Side-chain swaps in a minibinder against Hop2-Mnd1

A surface built largely from helices, with oily and aromatic side chains lying among charged ones, poses a problem of both shape and chemistry. A binder has to cover nonpolar groups without crowding them, and leave each charge with either water or a suitable partner. The surface here belongs to the Hop2-Mnd1 complex of Micromonas, which helps load Rad51 and DMC1 onto DNA.

The target sequence, which may be only part of the complex: MSNLVLEYINAQNRPFNAQNIADALGRHGIKKGMAQKHLDSLTEKGEISVEVGGKSQVWYKVQDPDGVLPDDVLKEMEADKKIKAARLAELNGEVAKRKARMMQMAKQLTTKQMNIKIEQLTSENAKMEEKLVPMRASKGTSVSASEMKKMEDEFVKHVELWGTRRRNFNDALGTIMDSTGQTKKKLGDELGFEWDDAKATEKLDTYKKTVDTIKRKRAIEARQKKFKRMVA

The starting binder, a 75-residue miniprotein: MISFSPLSDEELERLIERFRREGGGSSAEEREAEIRALHEAGRLSPEQAAWLYDYFVLPATAEAYMEMIERARSS

Predicted complex (target, then binder):
Amino acid sequence: MSNLVLEYINAQNRPFNAQNIADALGRHGIKKGMAQKHLDSLTEKGEISVEVGGKSQVWYKVQDPDGVLPDDVLKEMEADKKIKAARLAELNGEVAKRKARMMQMAKQLTTKQMNIKIEQLTSENAKMEEKLVPMRASKGTSVSASEMKKMEDEFVKHVELWGTRRRNFNDALGTIMDSTGQTKKKLGDELGFEWDDAKATEKLDTYKKTVDTIKRKRAIEARQKKFKRMVA
Amino acid sequence: MISFSPLSDEELERLIERFRREGGGSSAEEREAEIRALHEAGRLSPEQAAWLYDYFVLPATAEAYMEMIERARSS
């Protein structure tokens, strides 16, 4: 932000007040108060000059007869720029290593095992979709207790699989975030993954509660069957 | 002979965005069929196909079963 103000003043090489700077750089989010702070900071550093006339202040490019900033200021700026560039390159290298490690961790199964799993899941979904079409077309017909139990079993199966896969992925992601110090958002942008939104998280949590209800019902039924056998 | 022609990062991002967008009529079956076709054509790695399945097909399948259960209970 201060660099934008400095660049503008140096490029225009004429006097400005704080409002002039705010007007010129407003599209970069620099309001008058912030412009004043930047101008004061640049003046203190000796990078621009100020002229005070009563209550008014104008800032302008340093009018060195040699036409340049002091050599020690330029060297310090170049050194800082080099340090920041080196840090950026280091961080990019670390991100690349963690991306490769994350991809390797996500490939815990061999390629063969993964292909078999995809084919199995694809076939199971096709079979389930085939069953769903007749049930959807049967609007207004009653659903037997056996059919209801089957639908509940498939729901439980898919919610648990969804939850397990999401948990495994998030665990792997957490390891990489801890190692790189990067946020979840930045890592997703770097790796090309988009994370679940709040709606998806809420829906999974709601479905997990429904799964728990189904499981409790089945456990009670099993207990009641055992009790009837013992009493008979 | 199968020739690999992986999706570019931009193409993959568009696919992901389309799957996240509601109102396109994209069922679990349609998403699965597209992922499978891309994987068989070598446009997706097995890892990419598995991830897309886990994040976009499994939730849609669970939702379809929940909708059927709710309709059956309301009939």
């Amino acid at each position: 932000m201060s660099n934008l103000v400095l660049e503008y003043i140096n490029a225009q090489n004429r006097p400005f007040n704080a409002q002039n700077i705010a007007d010129a750089l407003g599209r970069h989010g620099i309001k008058k108060g912030m412009a004043q702070k930047h101008l004061d900071s640049l003046t203190e550093k000796g990078e621009i000059s100020v002229e005070v006339g009563g209550k008014s202040q104008v800032w302008y490019k340093v009018q060195d007869p040699d036409g340049v900033l002091p050599d020690d200021v330029l060297k310090e700026m170049e050194a800082d720029k080099k340090i920041k560039a080196a840090r950026l390159a280091e961080l990019n290298g670390e991100v690349a290593k963690r991306k490769a490690r994350m991809m390797q961790m996500a490939k815990q199964l061999t390629t063969k095992q993964m292909n078999i799993k995809i084919e199995q899941l694809t076939s199971e979904n096709a079979k389930m979709e085939e069953k769903l079409v007749p049930m959807r077309a049967s609007k207004g017909t009653s659903v037997s207790a056996s059919e209801m139990k089957k639908m509940e079993d498939e729901f439980v199966k898919h919610v648990e699989l969804w939850g397990t896969r999401r948990r495994n992925f998030n665990d792997a992601l957490g390891t990489i975030m801890d190692s790189t110090g990067q946020t979840k958002k930045k890592l997703g942008d770097e790796l090309g993954f988009e994370w679940d939104d709040a709606k998806a998280t809420e829906k999974l949590d709601t479905y997990k509660k429904t799964v728990d209800t189904i499981k409790r019902k089945r456990a009670i039924e099993a207990r009641q069957k055992k009790f009837k056998r013992m009493v008979a | 002979m199968i020739s690999f022609s992986p999706l570019s990062d931009e193409e993959l991002e568009r696919l992901i965005e389309r799957f996240r967008r509601e109102g396109g009529g994209s069922s679990a079956e349609e998403r699965e069929a597209e992922i499978r076709a891309l994987h068989e054509a070598g446009r997706l790695s097995p890892e990419q196909a598995a991830w897309l399945y886990d994040y976009f097909v499994l939730p849609a399948t669970a939702e379809a079963y929940m909708e059927m259960i709710e309709r059956a209970r309301s009939s």

All structures and outcomes here come from computation, and none has been measured. Every swap is in the binder, whose third helix makes most of the contacts, and each step is built on and compared with the best design so far.

The first step is Glu63Asp + Ala64Ser, both in the third helix. Glu63 forms a salt bridge with target Lys203, while Ala64 only grazes target Leu132. Predicted binding is essentially unchanged, and the starting design stays. Asp63 keeps the salt bridge and adds a hydrogen bond to target Tyr207, and Ser64 has no lasting contact. Either acid seems able to serve the lysine.

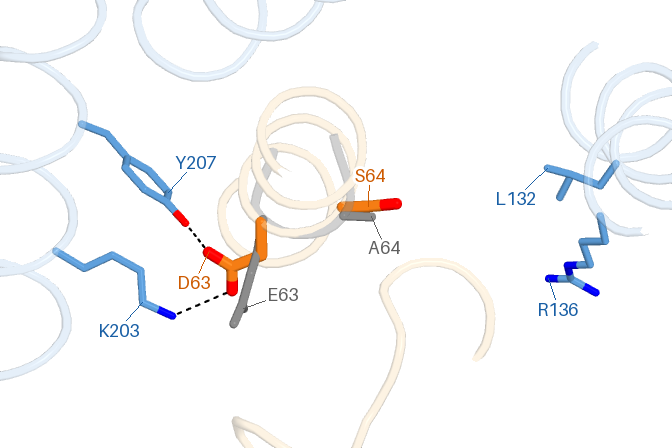
Glu63Asp + Ala64Ser near target Leu132, Lys203 and Tyr207, with old side chains in gray, new ones in orange and target residues in blue. The close-ups each come from a single predicted structure, whose polar contacts are dashed; the text follows the consensus of the predictions, so the two can differ.

Ile69Val shortens a third-helix side chain that rests against target Met148, Met151 and Glu152. The variant is a far poorer predicted binder. It yields no reliable model of the complex, so its contacts are unknown. Valine is only one carbon smaller, which suggests that the full reach of isoleucine matters among these methionines.

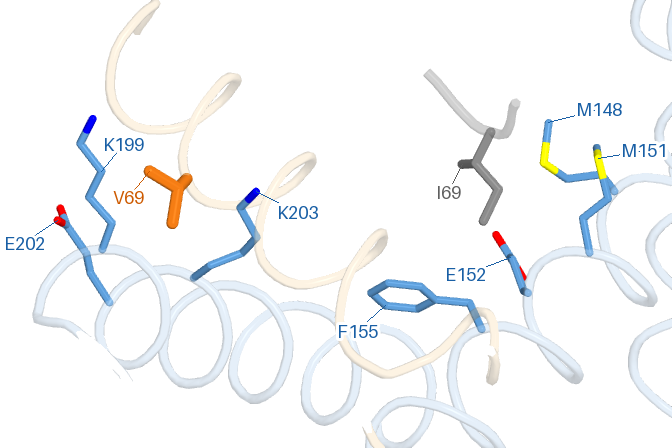
Ile69Val beside target Met148, Met151, Glu152 and Phe155, with the variant laid onto the earlier design's pose.

One turn farther along, Ala72Thr replaces a methyl group that touches target Val143, in a loop. This too gives a far poorer predicted binder, again without a trustworthy pose. Threonine may be too bulky or too polar for the spot, and its branching suits a helix less well than alanine does.

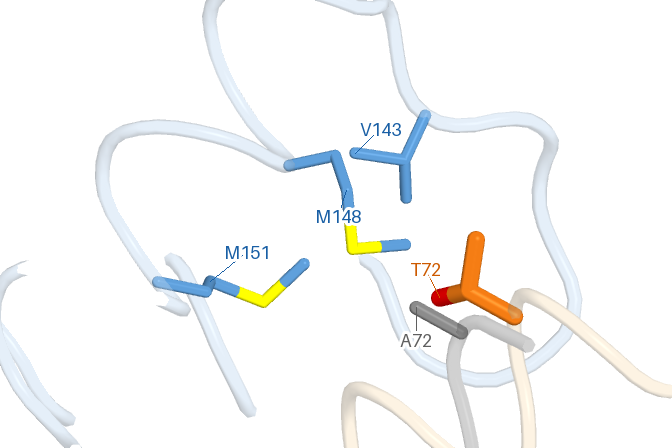
Ala72Thr with target Val143, Met148 and Met151.

Thr61Ile alters a residue in the middle of the same helix that lies against target His158. The result is a better predicted binder and becomes the best design so far. Ile61 keeps the histidine contact and also reaches target Asn125 and Met128. Trading a hydroxyl for more hydrocarbon probably helps cover this patch.

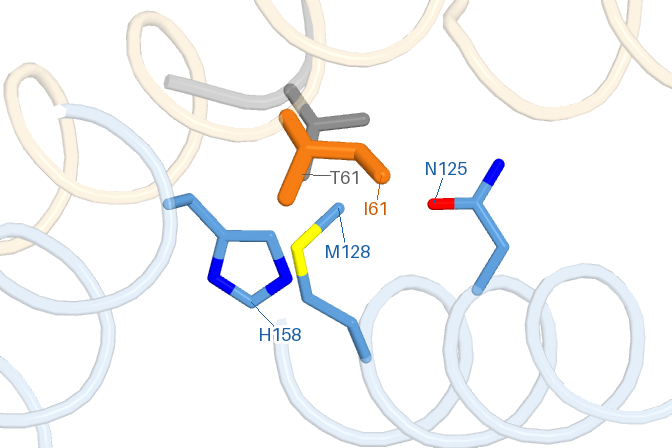
Thr61Ile with target Asn125, Met128 and His158.

At the start of the third helix, Pro46Tyr replaces a ring that sits on target Thr111. The variant is a poorer predicted binder and is set aside. Tyr46 meets target Gln108, Leu109 and Met114 instead, while binder Ala50 loses Met114 and binder Tyr55 loses target Arg166. The large ring may disturb the seating of the helix, and proline is also well suited to a helix's first turn.

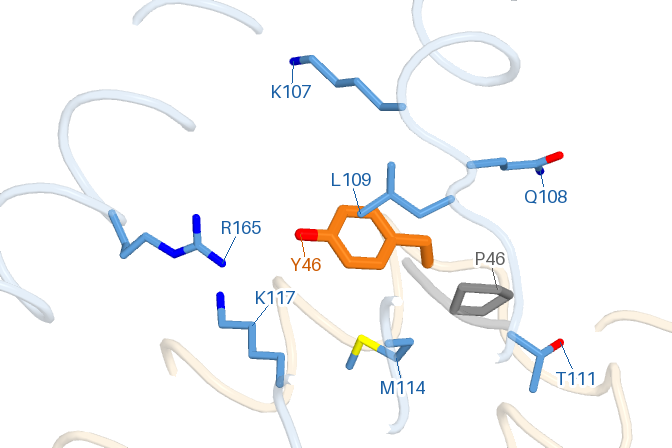
Pro46Tyr with target Gln108, Leu109, Thr111 and Met114.

Glu32Gln + Tyr65Leu involves two helices. Glu32, in the second, hydrogen-bonds to target Thr122, and Tyr65, in the third, lies against target Met128, Met151, Glu154 and Phe155. Together the swaps make a poorer predicted binder. Gln32 bonds to target Asn125 instead, and Leu65 keeps the tyrosine's partners except Met151. Reduced coverage of the methionine is a plausible cause, but neither swap is tested alone.

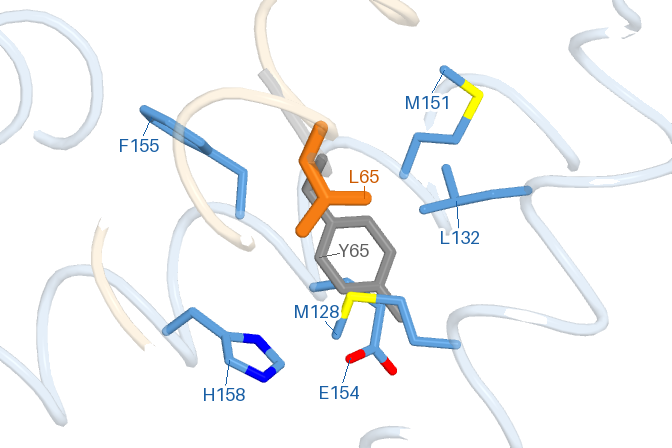
Tyr65Leu with target Met128, Met151, Glu154 and Phe155.

Ile61Val trims the side chain that spans target Asn125, Met128 and His158. A poorer predicted binder results, so isoleucine stays. Val61 holds His158 and touches target Leu121 but no longer reaches the other two, and binder Glu32 loses its hydrogen bond to target Thr122. Valine is shaped much like the original threonine, so removing the hydroxyl may not be enough in this pose.

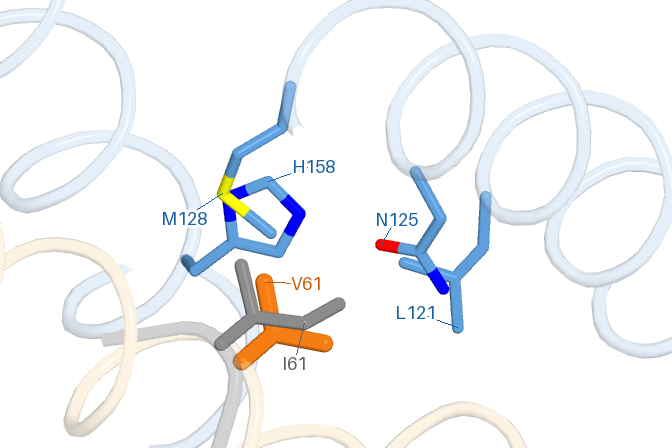
Ile61Val with target Leu121, Asn125, Met128 and His158.

Met68Phe + Arg71Trp places two aromatic rings near the binder's C-terminus. Met68 nestles among target Leu132, Met135 and Met151, and Arg71 lies close to the like charge of target Arg136. The pair is a poorer predicted binder. Yet Phe68 keeps the methionine's partners and adds target Val143, while Trp71 removes the like charge and touches Met135. The contacts do not explain the decline.

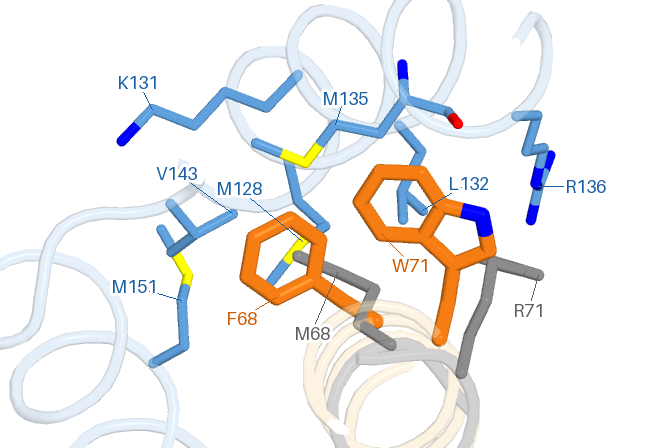
Met68Phe + Arg71Trp with target Leu132, Met135, Arg136, Val143 and Met151.

In Glu32Ala + Tyr55His, the glutamate being replaced bonds to target Thr122, and the tyrosine, in the third helix, leans on target Arg166. This variant is also a poorer predicted binder. Ala32 only brushes target Asn125 and Glu129, His55 turns to target Asp197, and binder Leu58 loses target Leu161. Thinner packing may be responsible, though the cost cannot be assigned to one swap.

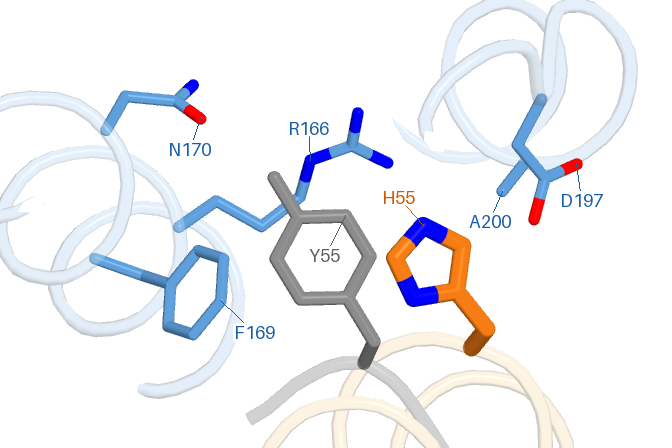
Tyr55His with target Arg166, Phe169 and Asp197.

Tyr55Arg + Ala62Val changes that same tyrosine on target Arg166, along with an alanine that touches target Phe155 and Tyr207. The combination is a better predicted binder, and both swaps are carried forward. Arg55 hydrogen-bonds to the backbone of target Trp195, and Val62 adds target His158, Val159 and Trp162 to the alanine's partners. Binder Trp51 gains a hydrogen bond to the backbone of target Glu194, although some contacts elsewhere lapse, including the salt bridge from binder Arg20 to target Asp197. A better-filled aromatic hollow and a positive charge beside an acidic loop could each contribute.

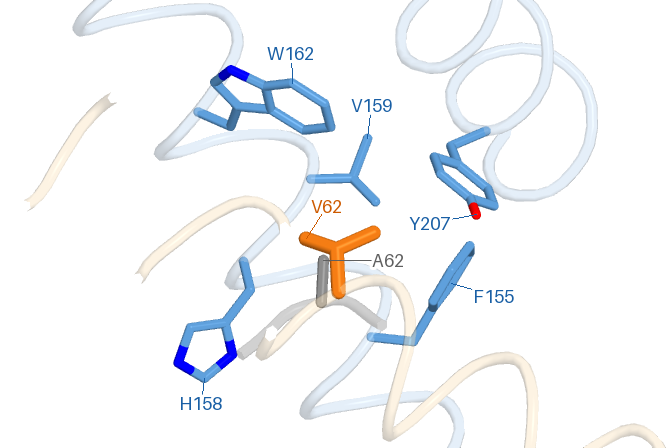
Ala62Val with target Phe155, His158, Val159, Trp162 and Tyr207.

Pro59Leu replaces a proline inside the third helix that rests on target Trp162. The variant is a far poorer predicted binder. Leu59 still touches the tryptophan and reaches target Lys203, but binder Leu58 loses target Leu161, and the new hydrogen bond from binder Trp51 disappears. Proline tends to bend a helix, and that shape may be what lets its neighbors meet the target.

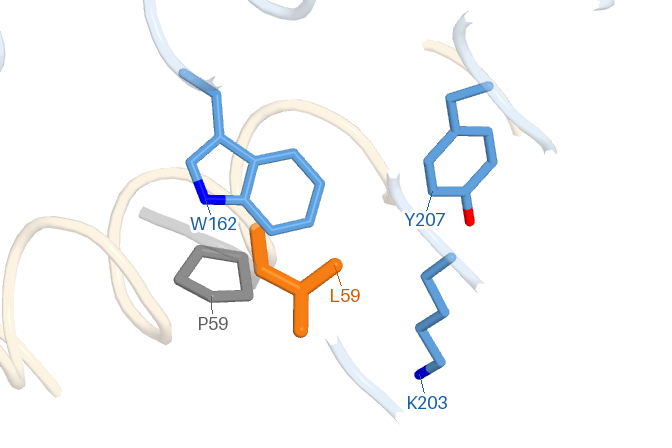
Pro59Leu with target Trp162, Lys203 and Tyr207.

Val62Phe enlarges the side chain enclosed by target Phe155, His158, Val159, Trp162 and Tyr207. It makes a far poorer predicted binder, for which no dependable pose emerges. A hollow that accepts valine probably has no room for a phenyl ring.

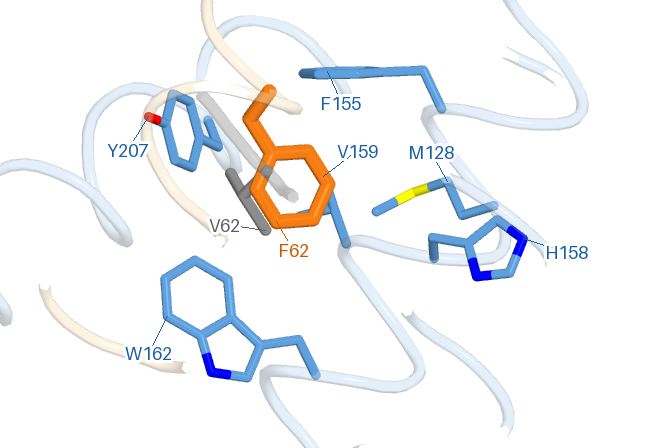
Val62Phe with target Phe155, His158, Val159, Trp162 and Tyr207.

Ile61Pro returns to a residue whose only steady partner in the current model is target His158. The variant is neither a better nor a poorer predicted binder, and isoleucine is retained. Pro61 also touches His158, but the pose shifts. Binder Glu47 gains target Ile176 and Leu191, and binder Ala50 gains target Phe169, while binder Arg20 and Trp51 lose their bonds to target Glu194. These changes may offset one another, so side-chain length cannot be the whole story at position 61.

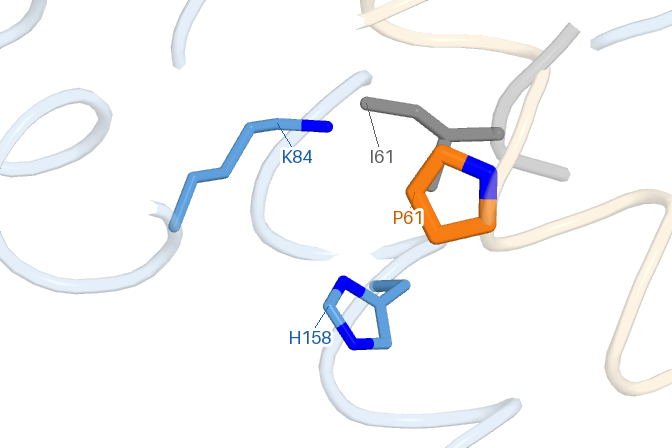
Ile61Pro near target His158, with the old binder laid onto the new pose.

Glu13Tyr falls in the first helix, at a residue with no lasting hold on the target. Predicted binding stays about level, and the swap is not kept. Tyr13 finds no steady partner either, so this position probably contributes little to recognition.

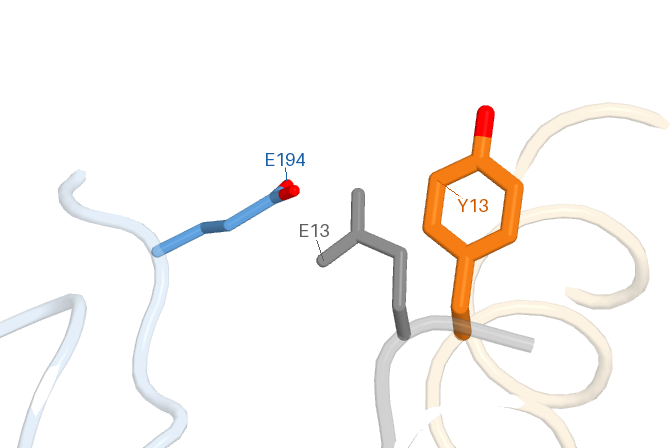
Glu13Tyr near target Glu194.

Glu47Ile changes an acid near the start of the third helix that lies against target Thr110 and Phe193. This is a better predicted binder and takes over as the best design so far. Ile47 settles on target Phe169 and Ile176, and binder Ala50 also reaches Phe169, though binder Arg20 loses its salt bridge to target Glu194. A carboxylate is costly to bury, so this oily patch probably suits isoleucine better.

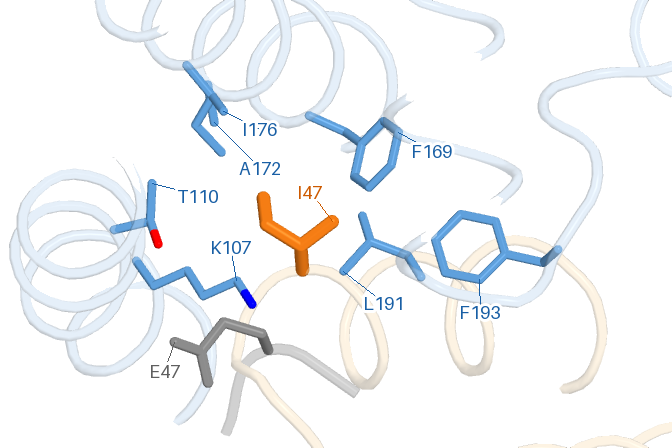
Glu47Ile with target Thr110, Phe169, Ile176 and Phe193.

Leu58Thr alters a mid-helix residue that fits against target Leu161 and Trp162. The outcome is a poorer predicted binder. Thr58 keeps Trp162 and hydrogen-bonds to target Arg165, but it gives up Leu161, and binder Asp54 loses its salt bridge to that same arginine. The new hydrogen bond seems a poor exchange for both nonpolar packing and an ion pair.

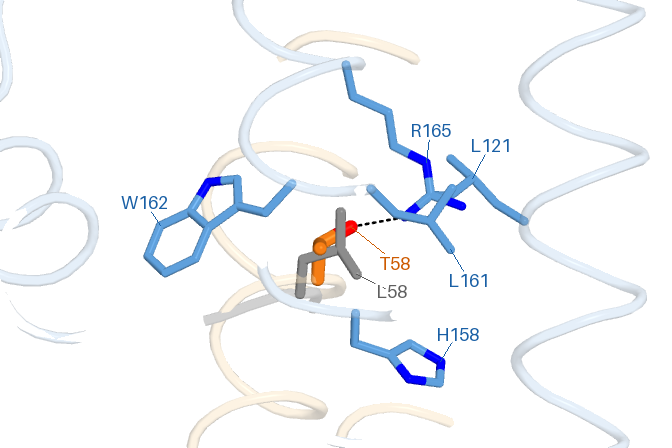
Leu58Thr with target Leu161, Trp162 and Arg165.

Glu29Ala shortens a second-helix side chain that touches target Leu132. The variant is about as good a predicted binder as its parent, and glutamate stays. The pose shifts, bringing Ala29 against target Asn125 and letting binder Ser27 hydrogen-bond to target Glu129. This edge of the interface appears to allow more than one arrangement.

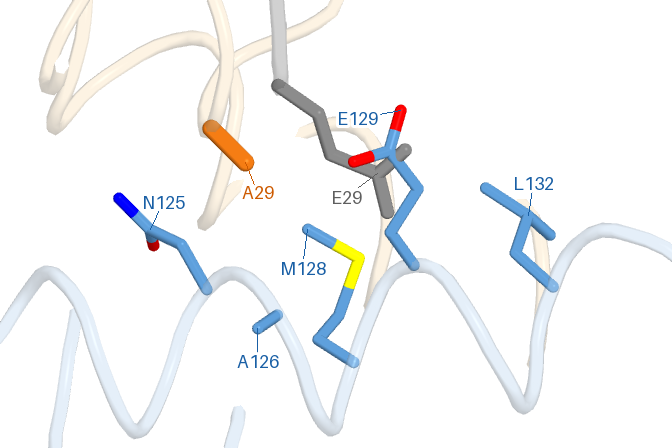
Glu29Ala with target Asn125, Glu129 and Leu132.

The best design overall carries Glu47Ile + Tyr55Arg + Thr61Ile + Ala62Val. It is a far better predicted binder than the starting design, and its interface is modelled with confidence.

Its sequence: MISFSPLSDEELERLIERFRREGGGSSAEEREAEIRALHEAGRLSPIQAAWLYDRFVLPAIVEAYMEMIERARSS

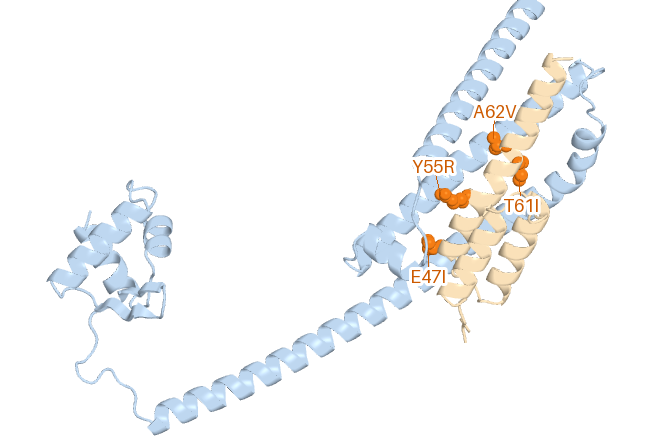
The whole final complex, with the target pale blue, the binder pale orange and the side chains that differ from the start as orange spheres.

The predictions favor a binder that lays one long helix along this target, with nonpolar side chains sized to each hollow. At one end, binder Ile47 and Trp51 cover the patch around target Phe169. In the middle, binder Leu58 and Pro59 meet target Trp162, Ile61 lies on target His158, and position 62 suits a small branched residue such as valine. At the other end, binder Tyr65, Met68 and Ile69 cover the methionine-rich surface around target Phe155, and a small Ala72 faces target Val143.

Complementary charges flank this strip in the final model, pairing binder Asp54, Arg55, Glu63 and Arg73 with target Arg165, Asp197, Lys203 and Glu152, respectively. Binder positions 13 and 29 appear tolerant. The predictions argue against large rings at binder positions 46 and 62, threonine at 58 or 72, shortening isoleucine to valine at 61 or 69, and replacing Pro59 with leucine. Throughout, they favor a close fit over added bulk.